Biochemist: How does an antibody grip a protein surface where aromatic rings, charged side chains and backbone groups needing hydrogen bonds lie side by side? That is the problem posed by this PilZ domain-containing protein from Bacillales.

The target sequence is: MDDSSRKEPFRYVMNQPIECWLELPAGNSGPGAGKLTEGVLLDLSRSGCKVRTSLNLRFTAGDTKLIIHFQLAEDKLQFEGSVRWGWMFGLGQFQYGIRLDLQEAEEEHLLRELEIWTNTRRAQGL

The starting antibody Fv is: VH: EVQLVQSGAEVKKPGESLKISCKGSGYTFTDYWIGWVRQMPGKGLEWMGFIYPGDGHINYAPSFQGQVTISADKSISTAYLQWSSLKASDTAMYYCARVFTESWDIAIDSWGQGTLVTVSS VL: DIQMTQSPSSLSASVGDRVTITCRASQSITNALAWYQQKPGKAPKLLIYAVSKLQSGVPSRFSGSGSGTDFTLTISSLQPEDFATYYCQQDVRQSPTFGQGTKVEIK

In silico complex, binder last:
């Protein structure tokens, strides 16, 4: 599976995209701050993810923050992220590359949930 | 082995139409943006635009909007760059290239060999 | 549009020299910045992406650094095969742009 990857350890391509929700942090300017918008998680690693969403962040070339919510296994996860790239796709959709800005405890939490999710997939032949 | 194989060199006269091609192999063609880059003789690289073959969405660089047509036929994993009426100033090397995205990384990781287009009266 | 300006436009250097090429963005950008090498008559070849990550198969004498508006490609000990034109490029938004190029020539 990894022939085309510039592999970072533990990057997972979501063959079935996982639902996520995106919001702008409280205090950020712009319409829709605090409002959850549905998206799908296309890949995930220890340090970041790629998502697809109808949320137009009005992304500039600089740092844009958002909060991403998703559930892999047992716990609902919520992290602040920094948008590193954003490209528009058809039907009003966007893809964003997001670095997760994790505190140490958050990183440990993510890794525990990733391990559970990965083990469940192996047990199911996925 | 990601490969992008372009159609051969073209010699044309001003006012003629032209469609050049770029065939992708070794990857899922519909999952990646593919774009066209112009390099005029002795000059640098200029992005012309990109197509996402999975949904057909096209983004043109502003200076190329309305000047060329980018398209793709996903059934044969091929992208196209097309002029309705060539000008002498269209004389250049044209490359196709694949956009790679993984998580928060993005890069142009594969390039075609180039198609030289010469437009002279 | 984000303009990328490279410096210098050309340079002459000897085998073994340390070569430094800079790229300045017209506004602050993220780390979605890449460097390409192009030899005459050939397609560009990716050297570095995400500012500092080396593409597979690229020699370790190449390195990249920078943030904000200022980015640098360094060749620590120039080799005969490194005489080429180098381009920086930002991929942050849908109109990626290249620097104008830096030609590295033998002295």
């Amino acid at each position: 599976m990894d022939d085309s990857s510039r592999k970072e350890p533990f990057r997972y391509v979501m063959n079935q995209p996982i639902e996520c929700w995106l919001e702008l942090p409280a205090g950020n300017s712009g319409p829709g701050a605090g409002k959850l918008t549905e998206g799908v998680l296309l890949d995930l690693s220890r340090s970041g993810c790629k998502v697809r969403t109808s949320l137009n962040l009005r992304f500039t070339a600089g740092d844009t923050k958002l909060i991403i919510h998703f559930q892999l296994a047992e716990d609902k996860l919520q992290f602040e992220g920094s948008v590193r790239w954003g490209w528009m796709f058809g039907l009003g959709q966007f893809q964003y590359g997001i670095r997760l800005d994790l505190q140490e405890a958050e990183e440990e939490h993510l890794l525990r949930e990733l391990e559970i999710w990965t083990n469940t997939r192996r047990a199911q032949g996925l | 082995e990601v490969q992008l194989v372009q159609s051969g060199a073209e010699v044309k006269k001003p006012g003629e139409s032209l469609k050049i091609s770029c065939k992708g192999s070794g990857y899922t063609f519909t999952d990646y943006w593919i774009g066209w880059v112009r390099q005029m003789p002795g000059k640098g690289l200029e992005w012309m635009g990109f197509i996402y073959p999975g949904d057909g969405h096209i983004n043109y660089a502003p200076s190329f909007q309305g000047q060329v047509t980018i398209s793709a036929d996903k059934s044969i994993s091929t992208a196209y760059l097309q002029w309705s009426s060539l000008k002498a100033s269209d004389t250049a090397m044209y490359y196709c290239a694949r956009v790679f995205t993984e998580s928060w990384d993005i890069a142009i990781d594969s390039w075609g060999q180039g198609t030289l287009v010469t437009v002279s009266s | 549009d984000i303009q990328m300006t490279q410096s210098p436009s050309s340079l002459s250097a000897s085998v073994g020299d340390r070569v430094t090429i800079t790229c300045r963005a017209s506004q602050s950008i993220t780390n979605a910045l890449a460097w390409y090498q192009q030899k005459p008559g050939k397609a560009p070849k990716l050297l570095i992406y995400a500012v500092s990550k080396l593409q597979s198969g690229v020699p370790s004498r190449f390195s990249g650094s920078g943030s904000g508006t200022d980015f640098t490609l360094t060749i620590s000990s120039l080799q005969p095969e490194d005489f080429a034109t180098y381009y920086c490029q930002q991929d942050v938004r849908q109109s990626p742009t290249f620097g104008q190029g830096t030609k590295v020539e033998i002295k």

Structural biologist: Every structure and outcome here is a model's prediction, not a measurement. Numbering runs sequentially along each chain, without an antibody scheme. Both chains gather around target Trp87, while heavy CDR3 reaches across target Trp85 toward Arg84 and Arg99. Each mutant is built on and compared with the incumbent, the best design so far.

Biochemist: What happens with heavy V99M + T101V?

Structural biologist: Heavy Val99 rests on target Trp87, while heavy Thr101 touches target Trp85 and hydrogen-bonds to Lys50. The mutant is predicted to bind far worse, and no reliable complex emerges. Losing the threonine hydroxyl may matter, but the edits cannot be separated.

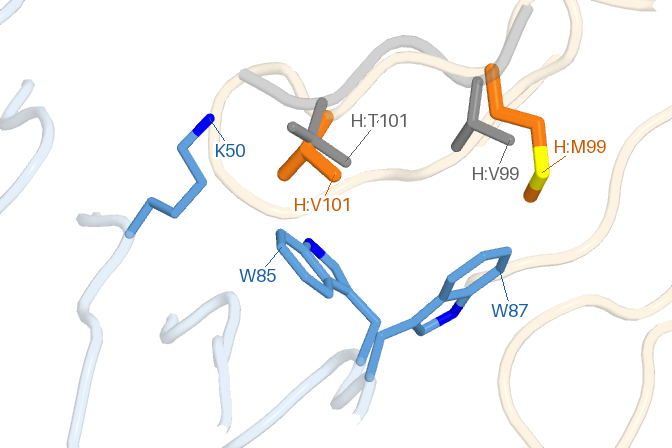
Heavy V99M + T101V laid onto the incumbent's pose, with old side chains gray, new ones orange, and target Lys50, Trp85 and Trp87 blue. The close-ups each come from a single predicted structure, whose polar contacts are dashed; only those that persist from model to model count as bonds in the text.

Biochemist: And light S28H + Q55D?

Structural biologist: Light Ser28 grazes target Ala61 and Gly62, and light Gln55 hydrogen-bonds to target Arg6. Together the edits are predicted to be strongly deleterious. The antibody's placement becomes uncertain, leaving no contacts to explain why.

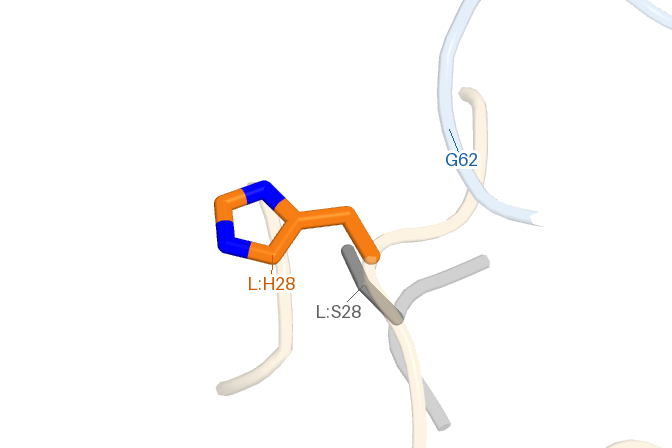
Light S28H beside target Gly62.

Biochemist: What about two tryptophans, heavy T101W + light V92W?

Structural biologist: Heavy Thr101 meets target Lys50 and Trp85. Light Val92 lies against target Phe59 and Ala61 and pairs its backbone with Gly86. This mutant is predicted to bind much worse, with no dependable pose. One or both rings may be too bulky.

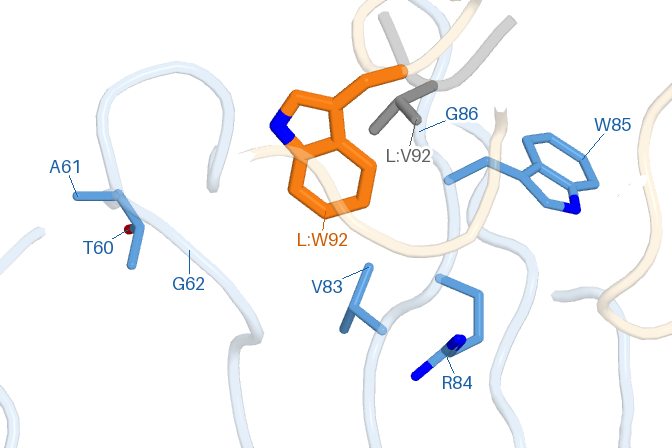
Light V92W with target Ala61, Arg84, Trp85 and Gly86.

Biochemist: How does heavy T101Y fare alone?

Structural biologist: It replaces the threonine that bonds to target Lys50 through both side chain and backbone, and is predicted to be neutral, so the incumbent stays. Tyrosine keeps the backbone bond and leans on target Lys50, Trp85 and Phe89. Extra packing plausibly offsets the lost side-chain bond.

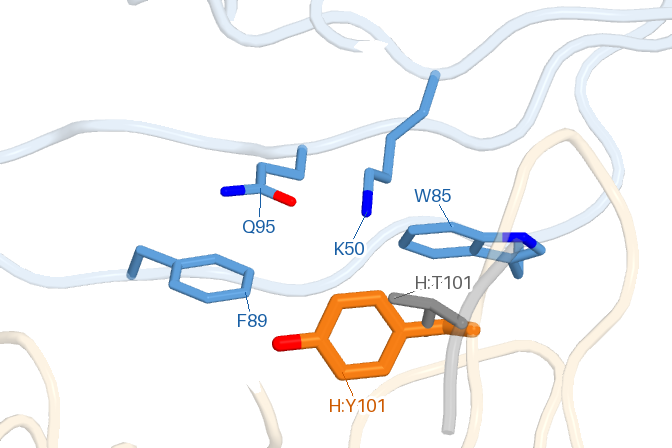
Heavy T101Y among target Lys50, Trp85, Phe89 and Gln95.

Biochemist: What does heavy D109Q do?

Structural biologist: Heavy Asp109 forms a salt bridge with target Arg6. The edit is predicted to be severely deleterious. No trustworthy pose remains, but glutamine lacks the charge, so I suspect the starting design relies on that pairing.

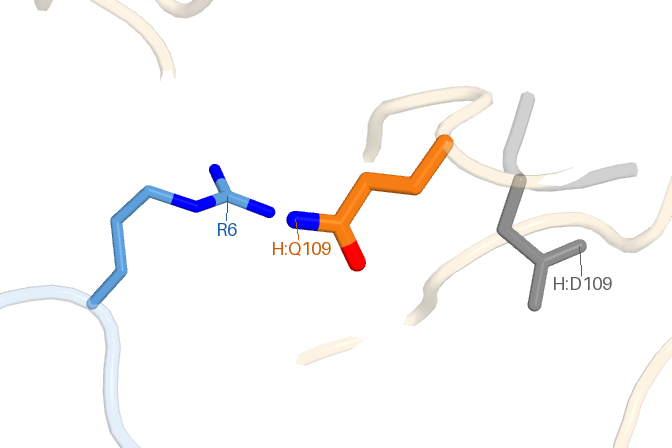
Heavy D109Q with target Arg6.

Biochemist: And heavy W104K?

Structural biologist: Heavy Trp104 hydrogen-bonds to target Ser47 and lies against Arg84, Gly97, Ile98 and Arg99. With lysine, the antibody is predicted to bind far worse and cannot be placed confidently. A positive charge near two arginines is probably unwelcome.

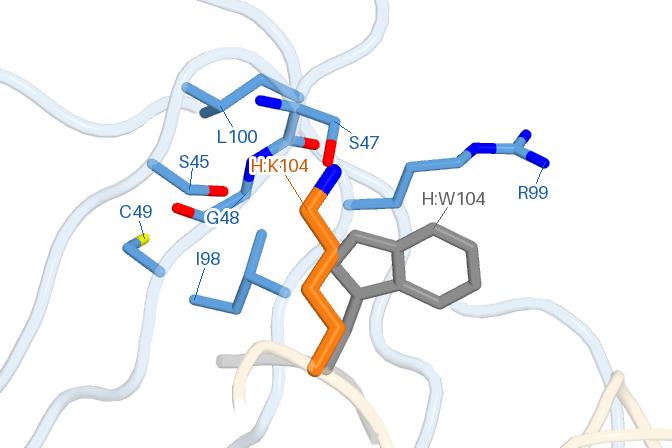
Heavy W104K laid onto the incumbent's pose, with target Ser47, Gly48, Ile98 and Arg99.

Biochemist: What comes of heavy I106Y + light R93K?

Structural biologist: Heavy Ile106 touches target Trp85 and Trp87, and light Arg93 touches target Thr60. The pair is predicted to be strongly deleterious, with no settled arrangement. Tyrosine might crowd the tryptophans, though the lysine could also be responsible.

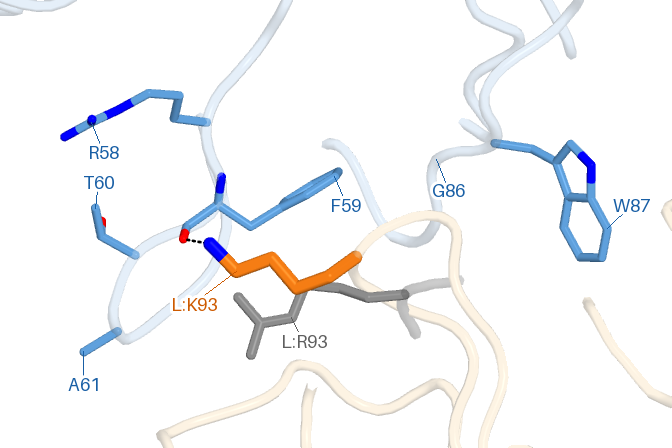
Light R93K near target Phe59, Thr60, Ala61 and Trp87.

Biochemist: And heavy Y52R + light R93Y?

Structural biologist: Heavy Tyr52 sits against target Phe89, and light Arg93 against target Thr60. This mutant is predicted to bind much worse, and its pose is unreliable. Losing the contact between aromatic rings is one possible cause, but neither edit is isolated.

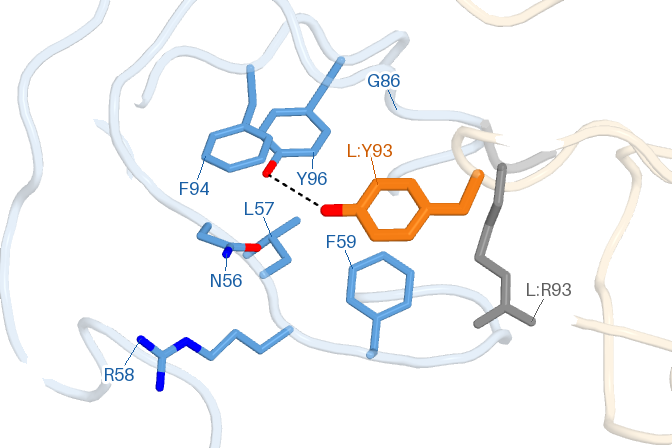
Light R93Y with target Arg58, Phe59, Phe94 and Tyr96.

Biochemist: What about heavy F100M + light A32L?

Structural biologist: Heavy Phe100 contacts target Arg6, while light Ala32 only brushes target Arg84. The combination is predicted to be highly deleterious. Without a credible complex, the cause stays open.

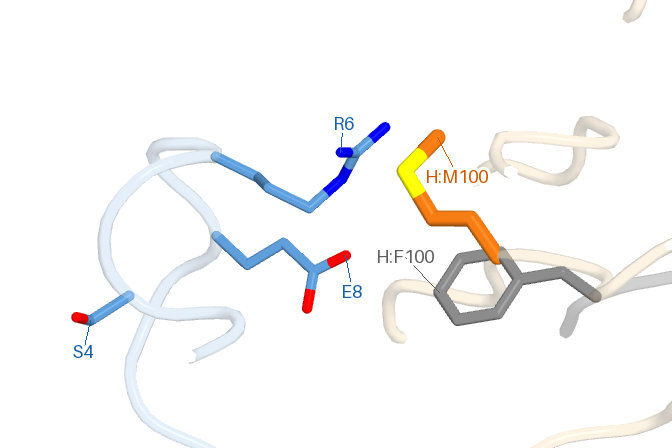
Heavy F100M with target Ser4, Arg6 and Glu8.

Biochemist: What happens with light D91N?

Structural biologist: Light Asp91 hydrogen-bonds through its backbone to target Trp87. The edit is predicted to be beneficial, and this mutant becomes the incumbent. Asparagine keeps that bond, while heavy Glu102 loses its salt bridge to target Arg11, so the contacts do not explain the gain. Perhaps a neutral amide is easier than a carboxylate to shield from water beside the ring.

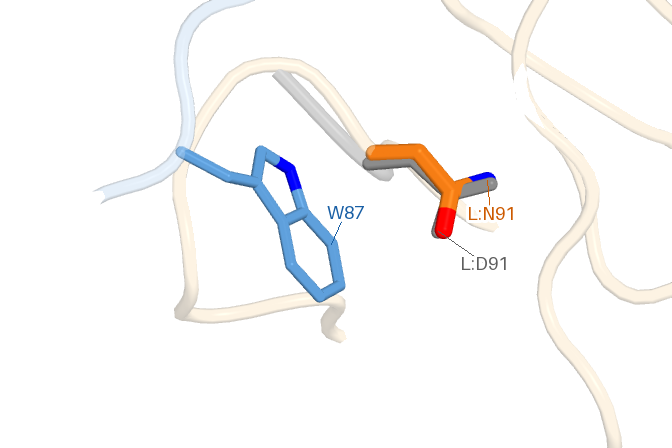
Light D91N beside target Trp87.

Biochemist: And heavy F100W + W104D?

Structural biologist: Heavy Phe100 touches target Arg6. Heavy Trp104 bonds to target Ser47 and contacts Gly48, Arg84, Gly97, Ile98 and Arg99. The mutant is predicted to bind better, so both edits join light D91N in the incumbent.

Heavy Trp100 has no stable target contact. Heavy Asp104 gives up target Ser47 and Gly48 but keeps the other neighbours. Heavy Glu102 regains its bridge to target Arg11, and heavy Ser103 trades hydrogen bonds with the backbone of target Gly48 and Cys49 for one with Asp43. An acid probably suits the nearby arginines, although it forms no salt bridge with them and neither edit can take sole credit.

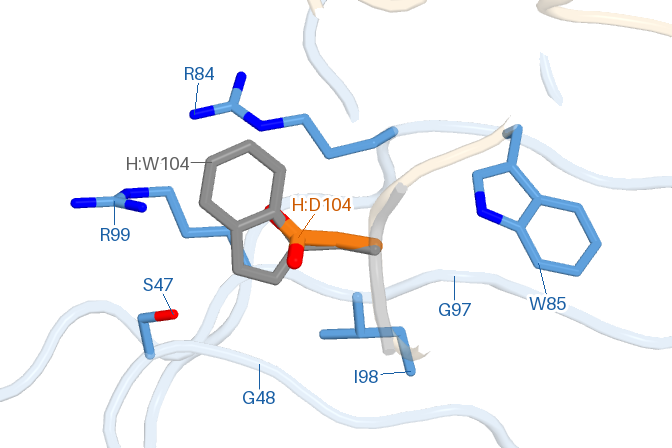
Heavy W104D with target Ser47, Arg84, Gly97, Ile98 and Arg99.

Biochemist: How does heavy H57D + E102G compare?

Structural biologist: Heavy His57 lies on target Phe89 and Gly90, and heavy Glu102 touches target Lys7 and pairs with Arg11. These edits are predicted to be deleterious. The aspartate retains only target Phe89, and the glycine makes a backbone bond to target Trp85 but cannot form the salt bridge. Heavy Asp55 also loses its bond to target Gly90. Losses in either loop could account for the result.

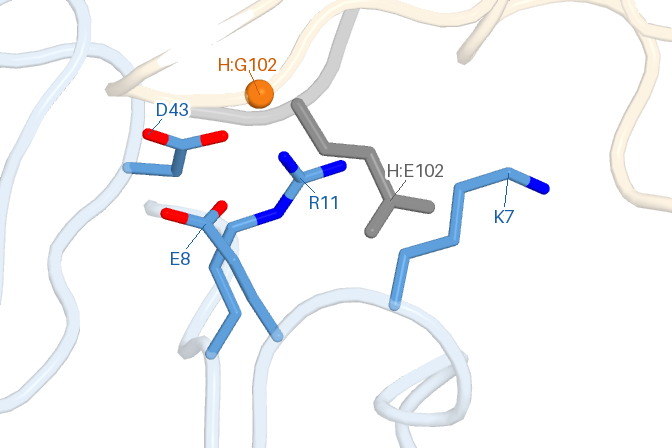
Heavy E102G with target Lys7, Glu8, Arg11 and Asp43.

Biochemist: What about heavy D104L + light N91E?

Structural biologist: Heavy Asp104 sits by target Arg84 and Arg99, and the backbone of light Asn91 bonds to target Trp87. The mutant is predicted to bind worse. Leucine touches target Ser47, Gly48, Ile98 and Arg99 but leaves Arg84 and Gly97, while glutamate preserves the backbone bond. Removing an acid near the arginines and restoring one near the tryptophan may both cost something.

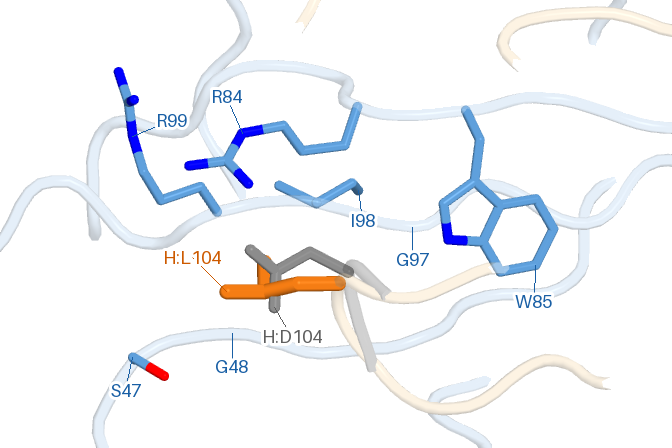
Heavy D104L with target Ser47, Gly48, Arg84, Ile98 and Arg99.

Biochemist: And heavy W33Y?

Structural biologist: Heavy Trp33 spans target Trp87, Met88 and Phe89. The swap is predicted to be neutral and is not carried forward. Tyrosine still touches target Trp87 and hydrogen-bonds to Gln95 and the Met88 backbone, so polar contacts seem to compensate for the smaller ring.

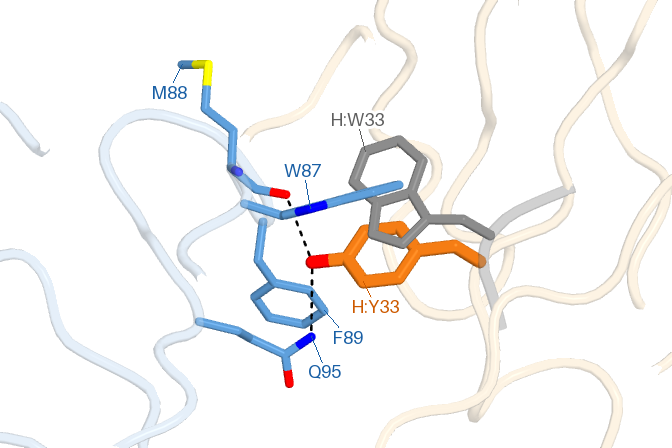
Heavy W33Y with target Trp87, Met88, Phe89 and Gln95.

Biochemist: What follows from heavy S103R + light T30D?

Structural biologist: Heavy Ser103 bonds to target Asp43 and Trp85 and nestles against Gly48 and Cys49. Light Thr30 touches target Phe59, Gly62 and Arg84 and bonds to the backbone of Ala61 and Arg84. This mutant is predicted to bind far worse. The pose shifts, and although the new arginine pairs with target Glu8 and the aspartate with target Arg84, the threonine's hydrogen bonds disappear. The arginine also approaches the like charge of target Arg11. New salt bridges apparently cannot replace the original fit.

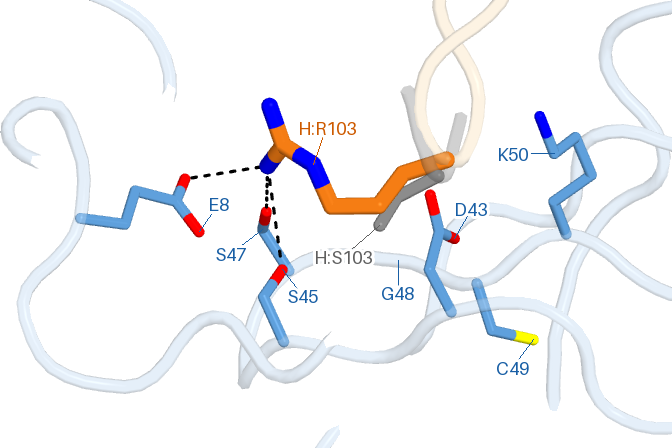
Heavy S103R with target Glu8, Asp43, Ser45, Gly48 and Cys49.

Biochemist: And heavy W100E + D104L?

Structural biologist: Heavy Trp100 has no regular target partner, while heavy Asp104 contacts target Arg84 and Gly97 through Arg99. The pair is predicted to be strongly deleterious. Glutamate just skims target Arg11, leucine keeps only the two arginines, and heavy Asp55 and His57 let go of target Gly90. Both mutants with this leucine fall behind, which suggests the aspartate matters, but each carries another edit.

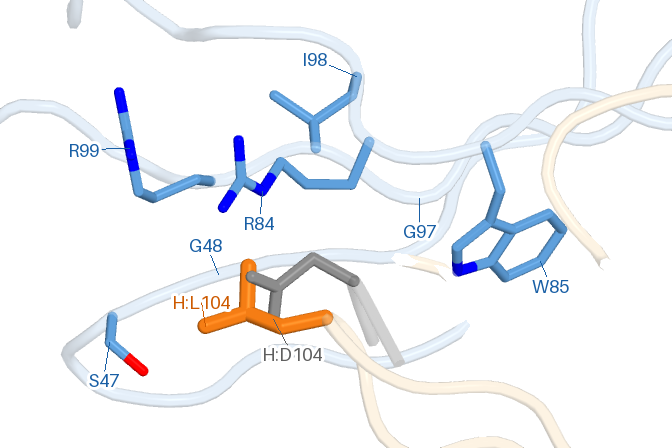
Heavy D104L with target Arg84, Gly97, Ile98 and Arg99.

Biochemist: What about heavy W100Q + light S56K?

Structural biologist: Heavy Trp100 holds nothing steadily on the target, and light Ser56 scarcely reaches target Asp3. The mutant is predicted to be neutral, so the incumbent stays. Neither new residue makes a lasting target contact, which probably explains the indifference.

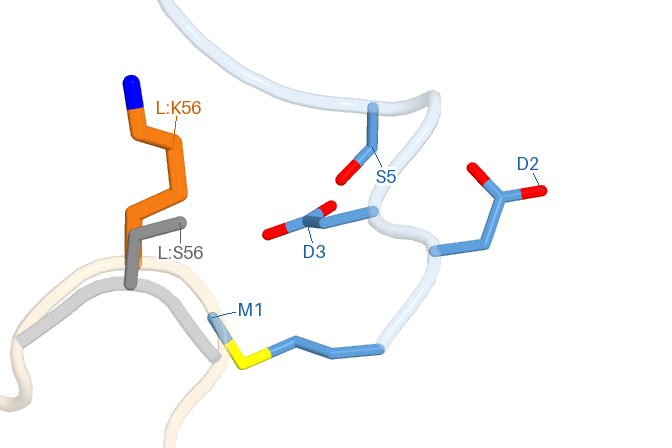
Light S56K with target Met1, Asp2, Asp3 and Ser5.

Biochemist: Which design comes out best overall?

Structural biologist: The one carrying light D91N + heavy F100W + heavy W104D. It is predicted to bind far better than the start, with a confidently modelled interface.

Its sequence is: VH: EVQLVQSGAEVKKPGESLKISCKGSGYTFTDYWIGWVRQMPGKGLEWMGFIYPGDGHINYAPSFQGQVTISADKSISTAYLQWSSLKASDTAMYYCARVWTESDDIAIDSWGQGTLVTVSS VL: DIQMTQSPSSLSASVGDRVTITCRASQSITNALAWYQQKPGKAPKLLIYAVSKLQSGVPSRFSGSGSGTDFTLTISSLQPEDFATYYCQQNVRQSPTFGQGTKVEIK

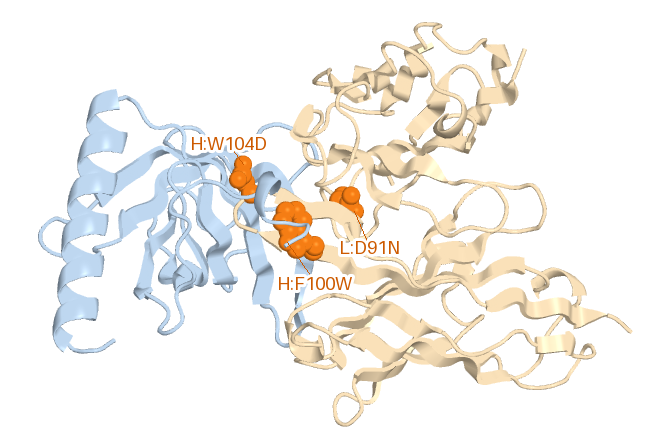
The final complex, with the target pale blue, the antibody pale orange, and side chains that differ from the start as orange spheres.

Biochemist: So what does this target want from a binder?

Structural biologist: The predictions favor aromatic and aliphatic cover for target Trp85, Trp87 and Phe89, supplied by heavy Trp33, Phe50, Tyr52, Val99 and Ile106 and light Pro96. Tyrosine is tolerated at heavy 33 or 101. Around that core, light Thr30, Val92 and Gln94 and heavy Asp55 hydrogen-bond to the target's backbone.

They also favor selective placement of charge. The clearest preference is neutral asparagine over aspartate at light 91. Paired edits suggest, less firmly, aspartate at heavy 104 near target Arg84 and Arg99, glutamate at heavy 102 facing target Arg11, and small hydroxyl side chains at heavy 103 and light 30.

They disfavor lysine at heavy 104, probably leucine there too, and, at least in the starting design, glutamine in place of heavy Asp109. Extra bulk at heavy 99, 103 or 106 or light 92 deserves caution, though that evidence comes only from combined edits.